# Mutations of a nanobody against virulence-associated protein a

## The starting design

The starting design was a 119-residue nanobody (VHH) modelled against virulence-associated protein a from Hyphomicrobiales. All structures and binding effects described here were computed, not measured.

Target sequence: MKNYIAIHPGEILREEYLKEYALSAYALAKALNVPRTRIERIVAENSRITPDTALRLASFFDTTAEFWLNMQAAYDVSVLQAEKADEFSKISKFECRV

Starting nanobody: QVKLQESGGGLVQPGGSLRLSCASSVPVSRLIVVGWYRQAPGKQRELVAGIRRSGETNYADSVKGRFTISRDDAKNTVFLQMNSLTTEDTAVYYCNAFLFEGGRLLNYWGQGTQVTVSS

Structure prediction before any mutation:
Amino acid sequence: MKNYIAIHPGEILREEYLKEYALSAYALAKALNVPRTRIERIVAENSRITPDTALRLASFFDTTAEFWLNMQAAYDVSVLQAEKADEFSKISKFECRV
Amino acid sequence: QVKLQESGGGLVQPGGSLRLSCASSVPVSRLIVVGWYRQAPGKQRELVAGIRRSGETNYADSVKGRFTISRDDAKNTVFLQMNSLTTEDTAVYYCNAFLFEGGRLLNYWGQGTQVTVSS
């Protein structure tokens, strides 16, 4: 981890929703009508939150889908910047002539 | 409004040790993750170590094996134990924390504490 801490949306789902409401990943998967493994992988931080999952979470927890998707995008950017910093630093800035 | 206050910085000889403290105005057990960052003159701020609410820790490669982050819920404080210090560790060290509250992910920084490693 080179520049900053990354927060996977699965950490928020697990620590701030499931633990807070005393819900298992199994109970959530049942409530969302999705396979148990989908939720298990997300809360283990081994899978992304897709738009489909974000919409289901938004309906169940009364959030927006964008809440989950924006956290996922921020996490993905953080990971890629940490993993590929050298690659991205080689891209020259566009020079707009004044 | 979370307030973070670093302490424990100072002057130390190469090979020496320091322990930094980050005191929090809210229970540290509620913070999603606490990180120690450092910034040397003329350099970008870099992550040194982090500790998650779960207890999971992570370290920059440059400090792995020499630095240890820990959390003491009773003292409401996060510590950074720094051993085997070198001049390359000279920097201002900052505490940073994320709190999830009211459906929002909030980020807070401390003011920093100077660490100087000099022979």

Numbering is sequential along each chain and follows no antibody scheme.

The nanobody sat across the target's N-terminal segment and nearby helices. Its framework Leu47 lay against target Met1, Asn3, Tyr4 and Ile5. In CDR1, Val33 covered target Ile5 and Ile7, while Ile32 met Ile12 and Glu16. In CDR3, Phe98 and Leu105 rested on target Ile7, and Phe100 on Ile12, Glu16, Tyr17 and Phe67. Binder Arg30 and Arg53 formed salt bridges with target Glu16, and Arg52 with Glu11. This design was the first lead, and each mutant was built from and compared with the current lead.

## R52D

The R52D mutant looked like a step backward in predicted binding. In CDR2, arginine had paired with and lain against target Glu11 while hydrogen-bonding to the Ala6 backbone. Aspartate made no steady contact, probably being too short and of the wrong charge. Binder Ile32 also lost its packing.

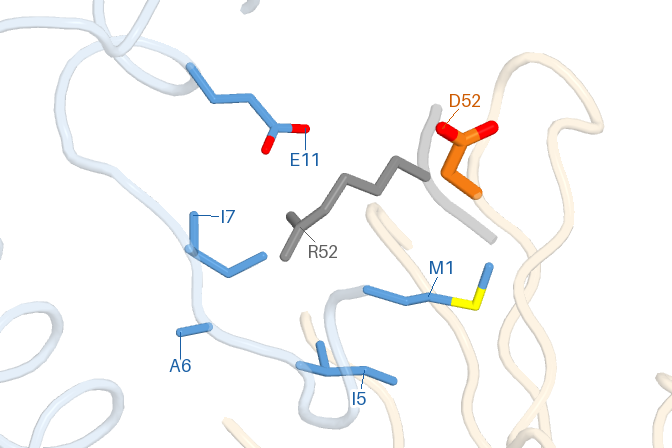
R52D near target Ala6 and Glu11, with the old side chain gray, the new one orange and target residues blue, as in all close-ups. Here and below, any dashes link polar atoms that lie close in one sampled model; only those that persist from model to model count as bonds in the text.

## V33F

With V33F, the complex was predicted to be less stable. Valine had touched target Ile5 and Ile7, but phenylalanine reached only Ile5. Binder Phe98 gained contact with Ile5 while Leu47 lost it, suggesting that the ring disturbed its neighbors.

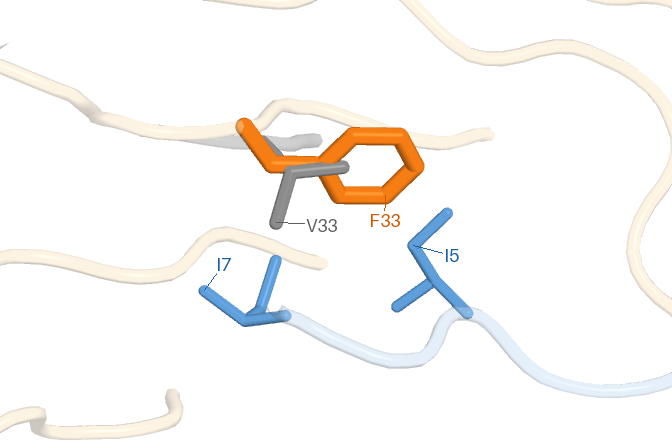
V33F beside target Ile5 and Ile7.

## R30K, V34Y and G35F

With R30K, V34Y and G35F in CDR1, the binder's modelled hold loosened. Lys30 lost the salt bridge to target Glu16, Tyr34 lost valine's marginal contact with Ile5, and Phe35 only grazed Tyr4 and Ile5. The pose shifted, possibly to accommodate the new rings, though no mutation was isolated.

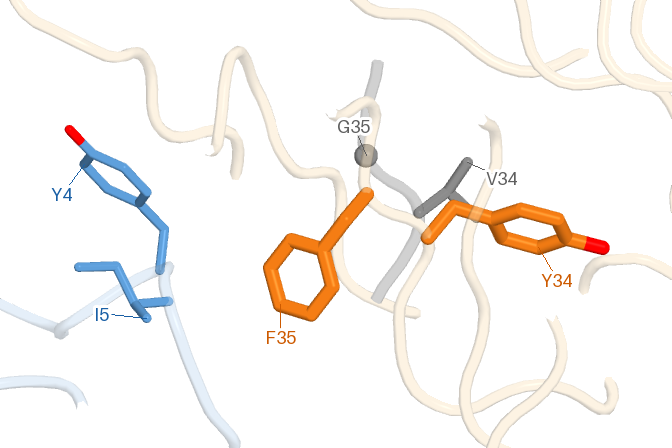
G35F and V34Y near target Tyr4 and Ile5.

## I32V

For the binder carrying I32V, the computed association was favored over the current lead. Valine, shorter by a carbon, kept the contact with target Ile12 and gave up that with Glu16. Less hydrocarbon beside a carboxylate may have helped, but the contacts offered no clear explanation. This mutant became the lead.

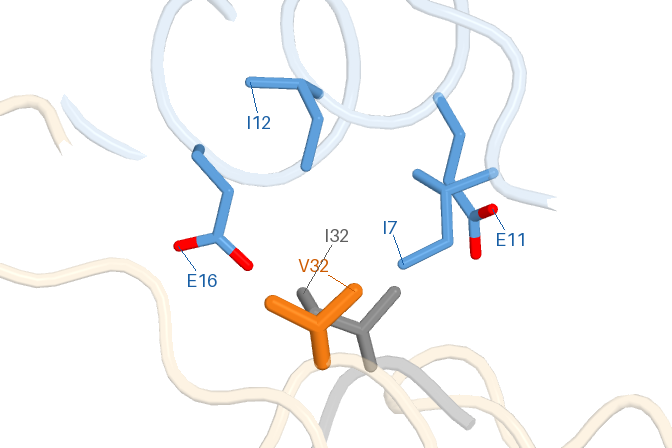
I32V among target Ile7, Glu11, Ile12 and Glu16.

## G103L

After G103L, predicted affinity was lower. Glycine in CDR3 had only brushed target Phe67, whereas leucine packed against Thr63 and Phe67. However, binder Val32 lost target Ile12, and framework Tyr37 lost its packing and backbone hydrogen bond with target Ile5. In this background, the losses apparently outweighed the gain.

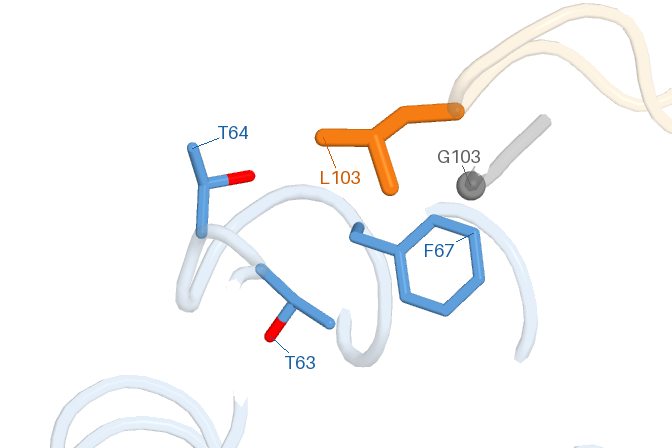
G103L beside target Thr63, Thr64 and Phe67.

## R53K and F100L

When R53K and F100L were applied, predicted binding stayed about flat. Lys53 preserved the salt bridge to target Glu16. Leu100 kept Glu16 and Phe67 but no longer reached Ile12 or Tyr17, and binder Tyr37 lost its hydrogen bond to target Ile5. The ring at position 100 thus seemed dispensable, but neither mutation was carried forward here.

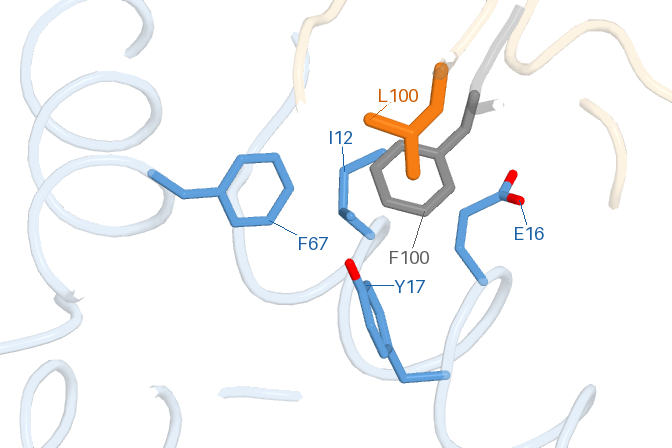
F100L among target Ile12, Glu16, Tyr17 and Phe67.

## Y59R

The Y59R mutant looked like a wash in the predictions. The CDR2 tyrosine had barely reached target Met1, and arginine made no lasting contact, as expected of a peripheral position. Binder Arg53 gained a salt bridge to target Glu20 without evident benefit, and the lead stood.

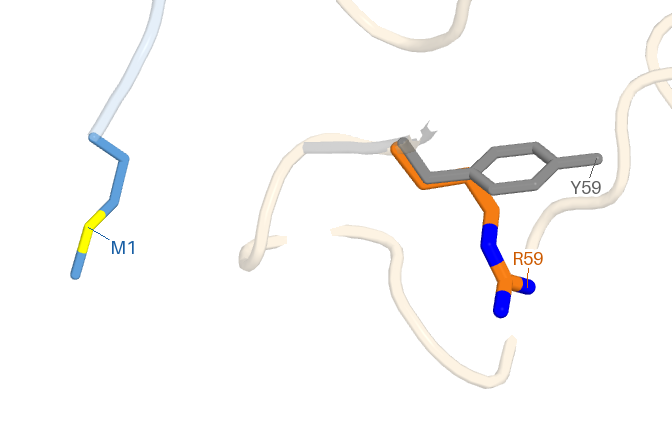
Y59R near target Met1.

## R52H and F100L

Once the binder acquired R52H and F100L, the modelled complex was less stable. His52 packed against and hydrogen-bonded to target Glu11, but lacked arginine's salt bridge and its bond to the Ala6 backbone. Leu100 kept phenylalanine's partners except target Ile12. Since F100L had been tolerated alongside R53K, histidine was the likelier cause, though it was not tested alone.

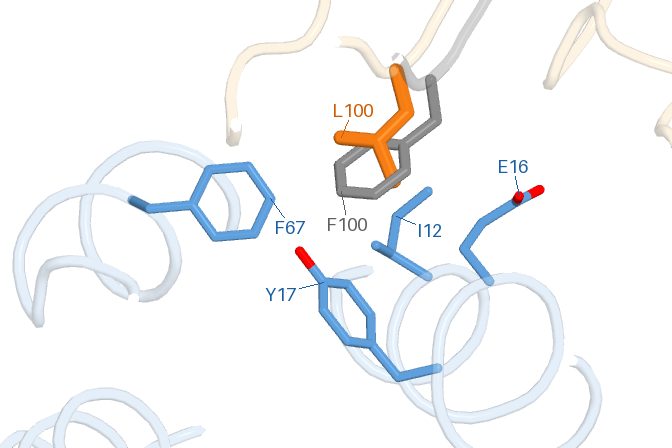
F100L beside target Ile12, Glu16, Tyr17 and Phe67.

## N58E, F100L and G103L

With N58E, F100L and G103L present, the binder's predicted hold tightened. In CDR2, Glu58 traded asparagine's packing on target Met1 for glancing contacts with Lys2, Tyr4 and Ile5. Leu100 touched target Glu16 and Phe67, and Leu103 reached Thr63 and Phe67. Binder Arg53 added a salt bridge to target Glu20, although Arg52 came near the like-charged Lys2.

G103L alone had been unfavorable, so its effect probably depended on context. The smaller residue at 100 may have made room for it, or Glu58 may have supplied the gain. All three mutations entered the lead.

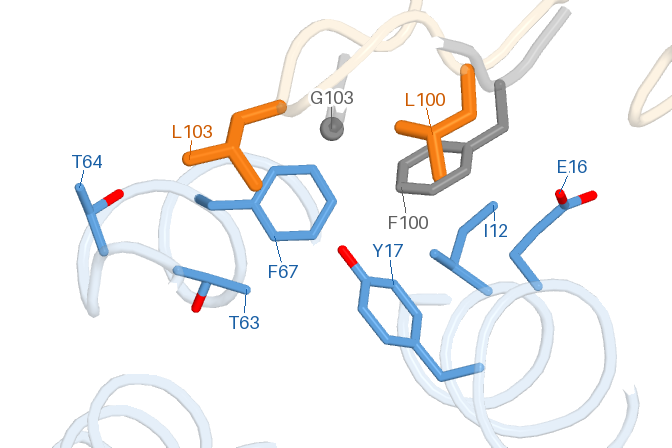
F100L and G103L near target Glu16, Tyr17, Thr63 and Phe67.

## V32I, R52K and L103G

For the binder carrying V32I, R52K and L103G, association was strongly disfavored in the predictions. Ile32 touched target Glu16 in place of Ile7 and Ile12, and Gly103 gave up leucine's packing on Thr63 and Phe67. Lys52 kept the Glu11 salt bridge but lost the Ala6 hydrogen bond. Salt bridges from binder Arg30 to target Glu16 and from Arg53 to Glu20 also vanished. The loss could not be assigned to any one mutation.

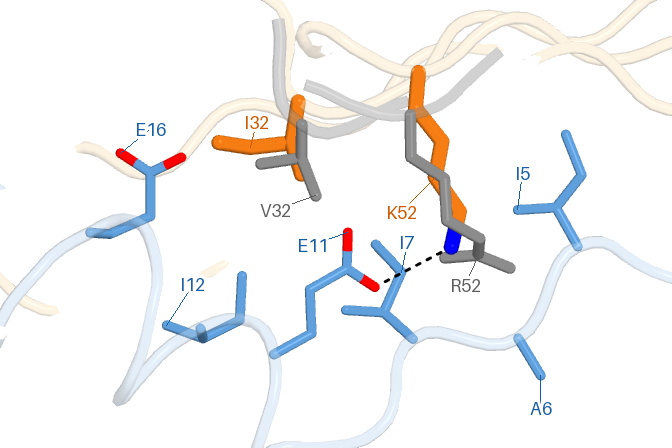
R52K and V32I near target Ala6, Ile7, Glu11, Ile12 and Glu16.

## R53K and F98I

After R53K and F98I, computed affinity was higher. Lys53 kept only the salt bridge to target Glu16, and Ile98 took over phenylalanine's contact with Ile7. Binder Val32 and Val33 lost Ile7, and Arg30 lost its salt bridge. Meanwhile, the framework gained contacts: Tyr37 with target Asn3, Glu46 with Met1, and Leu47 with Lys2 through a backbone-to-backbone hydrogen bond. The pair may have let the target's N-terminus settle against the framework. Both mutations were carried forward.

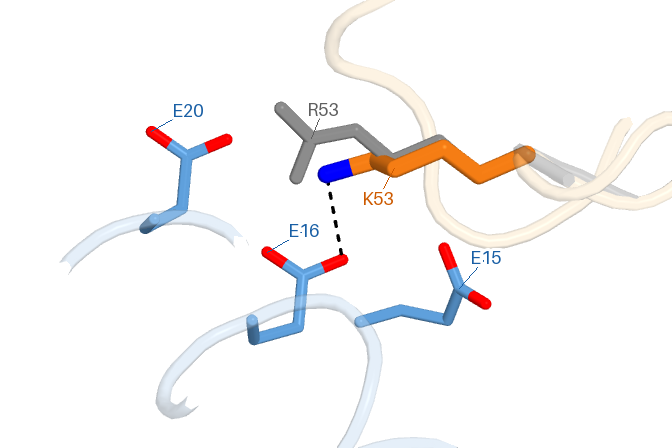
R53K near target Glu15, Glu16 and Glu20.

## V33F and G35F

When V33F and G35F were applied, predicted binding went down. Phe33 added target Ile7 to valine's contact with Ile5, and Phe35 packed against Ile5, which glycine had only skimmed. Yet the new framework contacts with target Met1, Lys2 and Asn3 were lost, again suggesting that bulk here disturbed the neighboring fit.

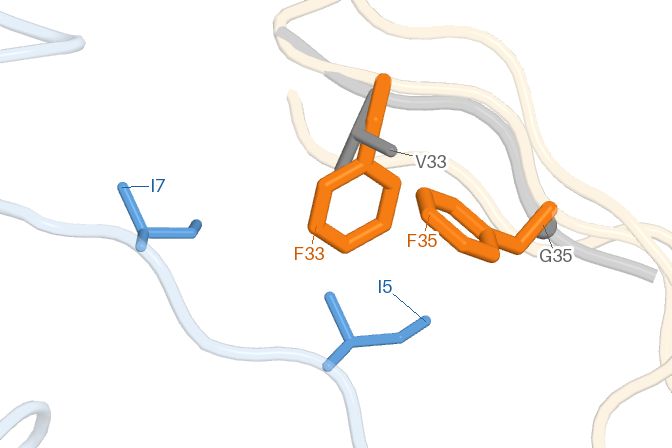
V33F and G35F beside target Ile5 and Ile7.

## R30K

In predicted binding, the R30K mutant was roughly a draw. Arg30 by now only grazed target Glu16, and lysine did the same with the same charge. The lead kept arginine.

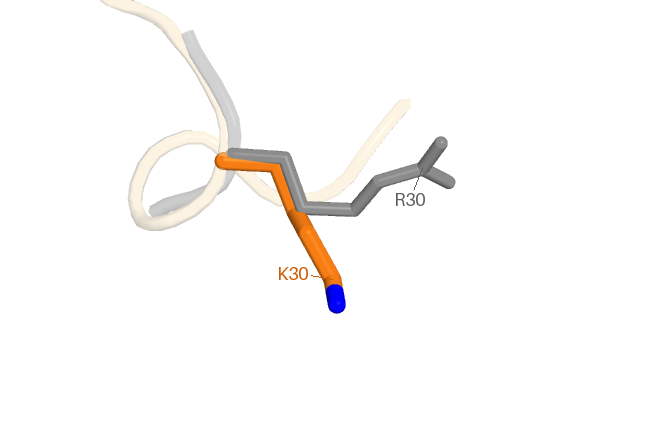
R30K, with no target residue close enough to be drawn.

## K53I, S54K and E58Q

With K53I, S54K and E58Q in CDR2, the complex was predicted to be far less stable. Ile53 lost the salt bridge to target Glu16. Gln58 exchanged Ile5 packing and a salt bridge to target Lys2, present in the current lead, for hydrogen bonds to the Lys2 and Tyr4 backbone. Lys54 lay against target Glu15, which serine had hardly touched, and the framework contacts rearranged. The lost charge pairs were a plausible cause.

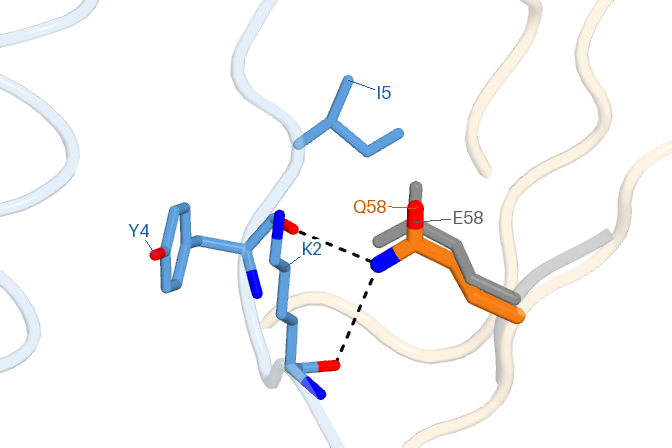
E58Q beside target Lys2, Tyr4 and Ile5.

## R52Y, S54D and L103K

With R52Y, S54D and L103K present, the predicted hold loosened sharply. No reliable pose emerged, so the new contacts were unknown. Judging from the lead, tyrosine removed the charge facing target Glu11, aspartate placed an acid near Glu15, and lysine put a charge where leucine had covered Thr63 and Phe67. Any of these could have contributed.

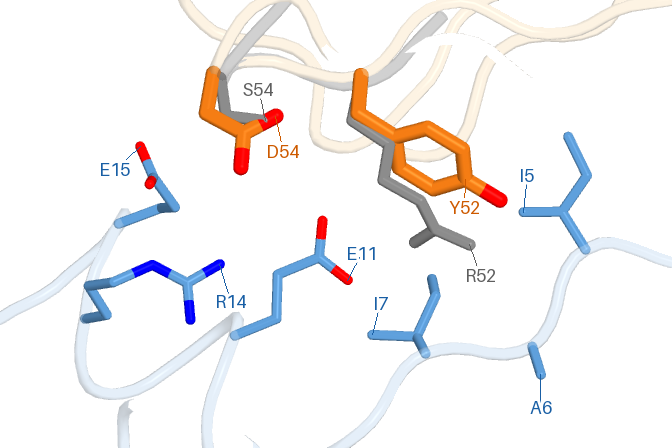
R52Y and S54D, laid onto the earlier design's pose, near target Ala6, Glu11, Arg14 and Glu15.

## L103M

For the binder carrying L103M, computed association was about on par with the current lead. Methionine kept target Thr63 and Phe67 and added Thr64, suggesting that either nonpolar side chain suited this patch. Leucine was retained.

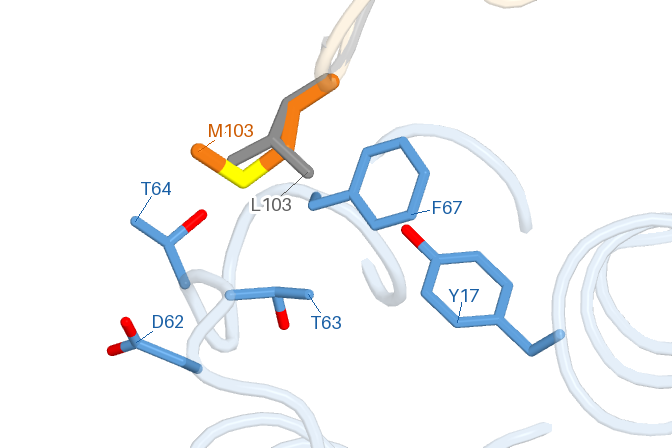
L103M near target Thr63, Thr64 and Phe67.

## The final design

The best design carried I32V, R53K, N58E, F98I, F100L and G103L. It was predicted to bind far better than the start, with a confidently modelled interface.

Final nanobody: QVKLQESGGGLVQPGGSLRLSCASSVPVSRLVVVGWYRQAPGKQRELVAGIRKSGETEYADSVKGRFTISRDDAKNTVFLQMNSLTTEDTAVYYCNAILLEGLRLLNYWGQGTQVTVSS

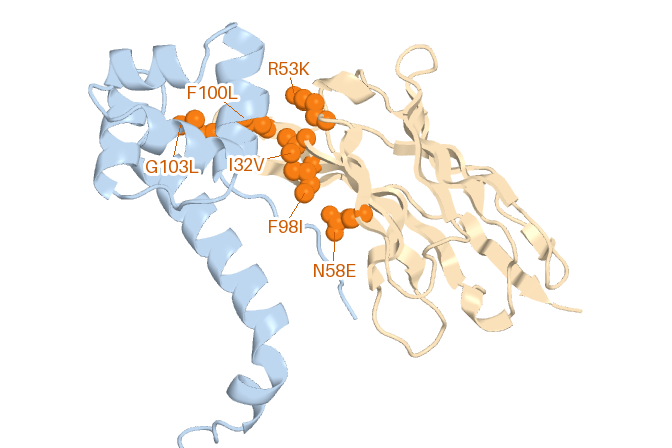
The whole final complex, with the target pale blue, the binder pale orange and the side chains that differ from the start as orange spheres.

## What the target wants from a binder

The predictions favored complementary charges in CDR2: arginine at 52 for target Glu11 and the Ala6 backbone, a basic residue at 53 for Glu16, and glutamate at 58 for Lys2. Every mutant that replaced Arg52 fared worse, although only aspartate was tested alone.

Elsewhere they favored aliphatic side chains: Val32 on target Ile12, Val33 on Ile5, Ile98 and Leu105 on Ile7, and Leu100 with leucine or methionine at 103 around Phe67. Several of these were supported only in combination. Framework Tyr37, Glu46 and Leu47 held the target's N-terminus, while positions 30 and 59 tolerated the substitutions tried.

The predictions argued against aromatic bulk at binder positions 33 to 35, removing the CDR2 charges, and enlarging position 103 on its own. Added local contacts were a poor guide when they came at the expense of the fit along the target's N-terminal segment.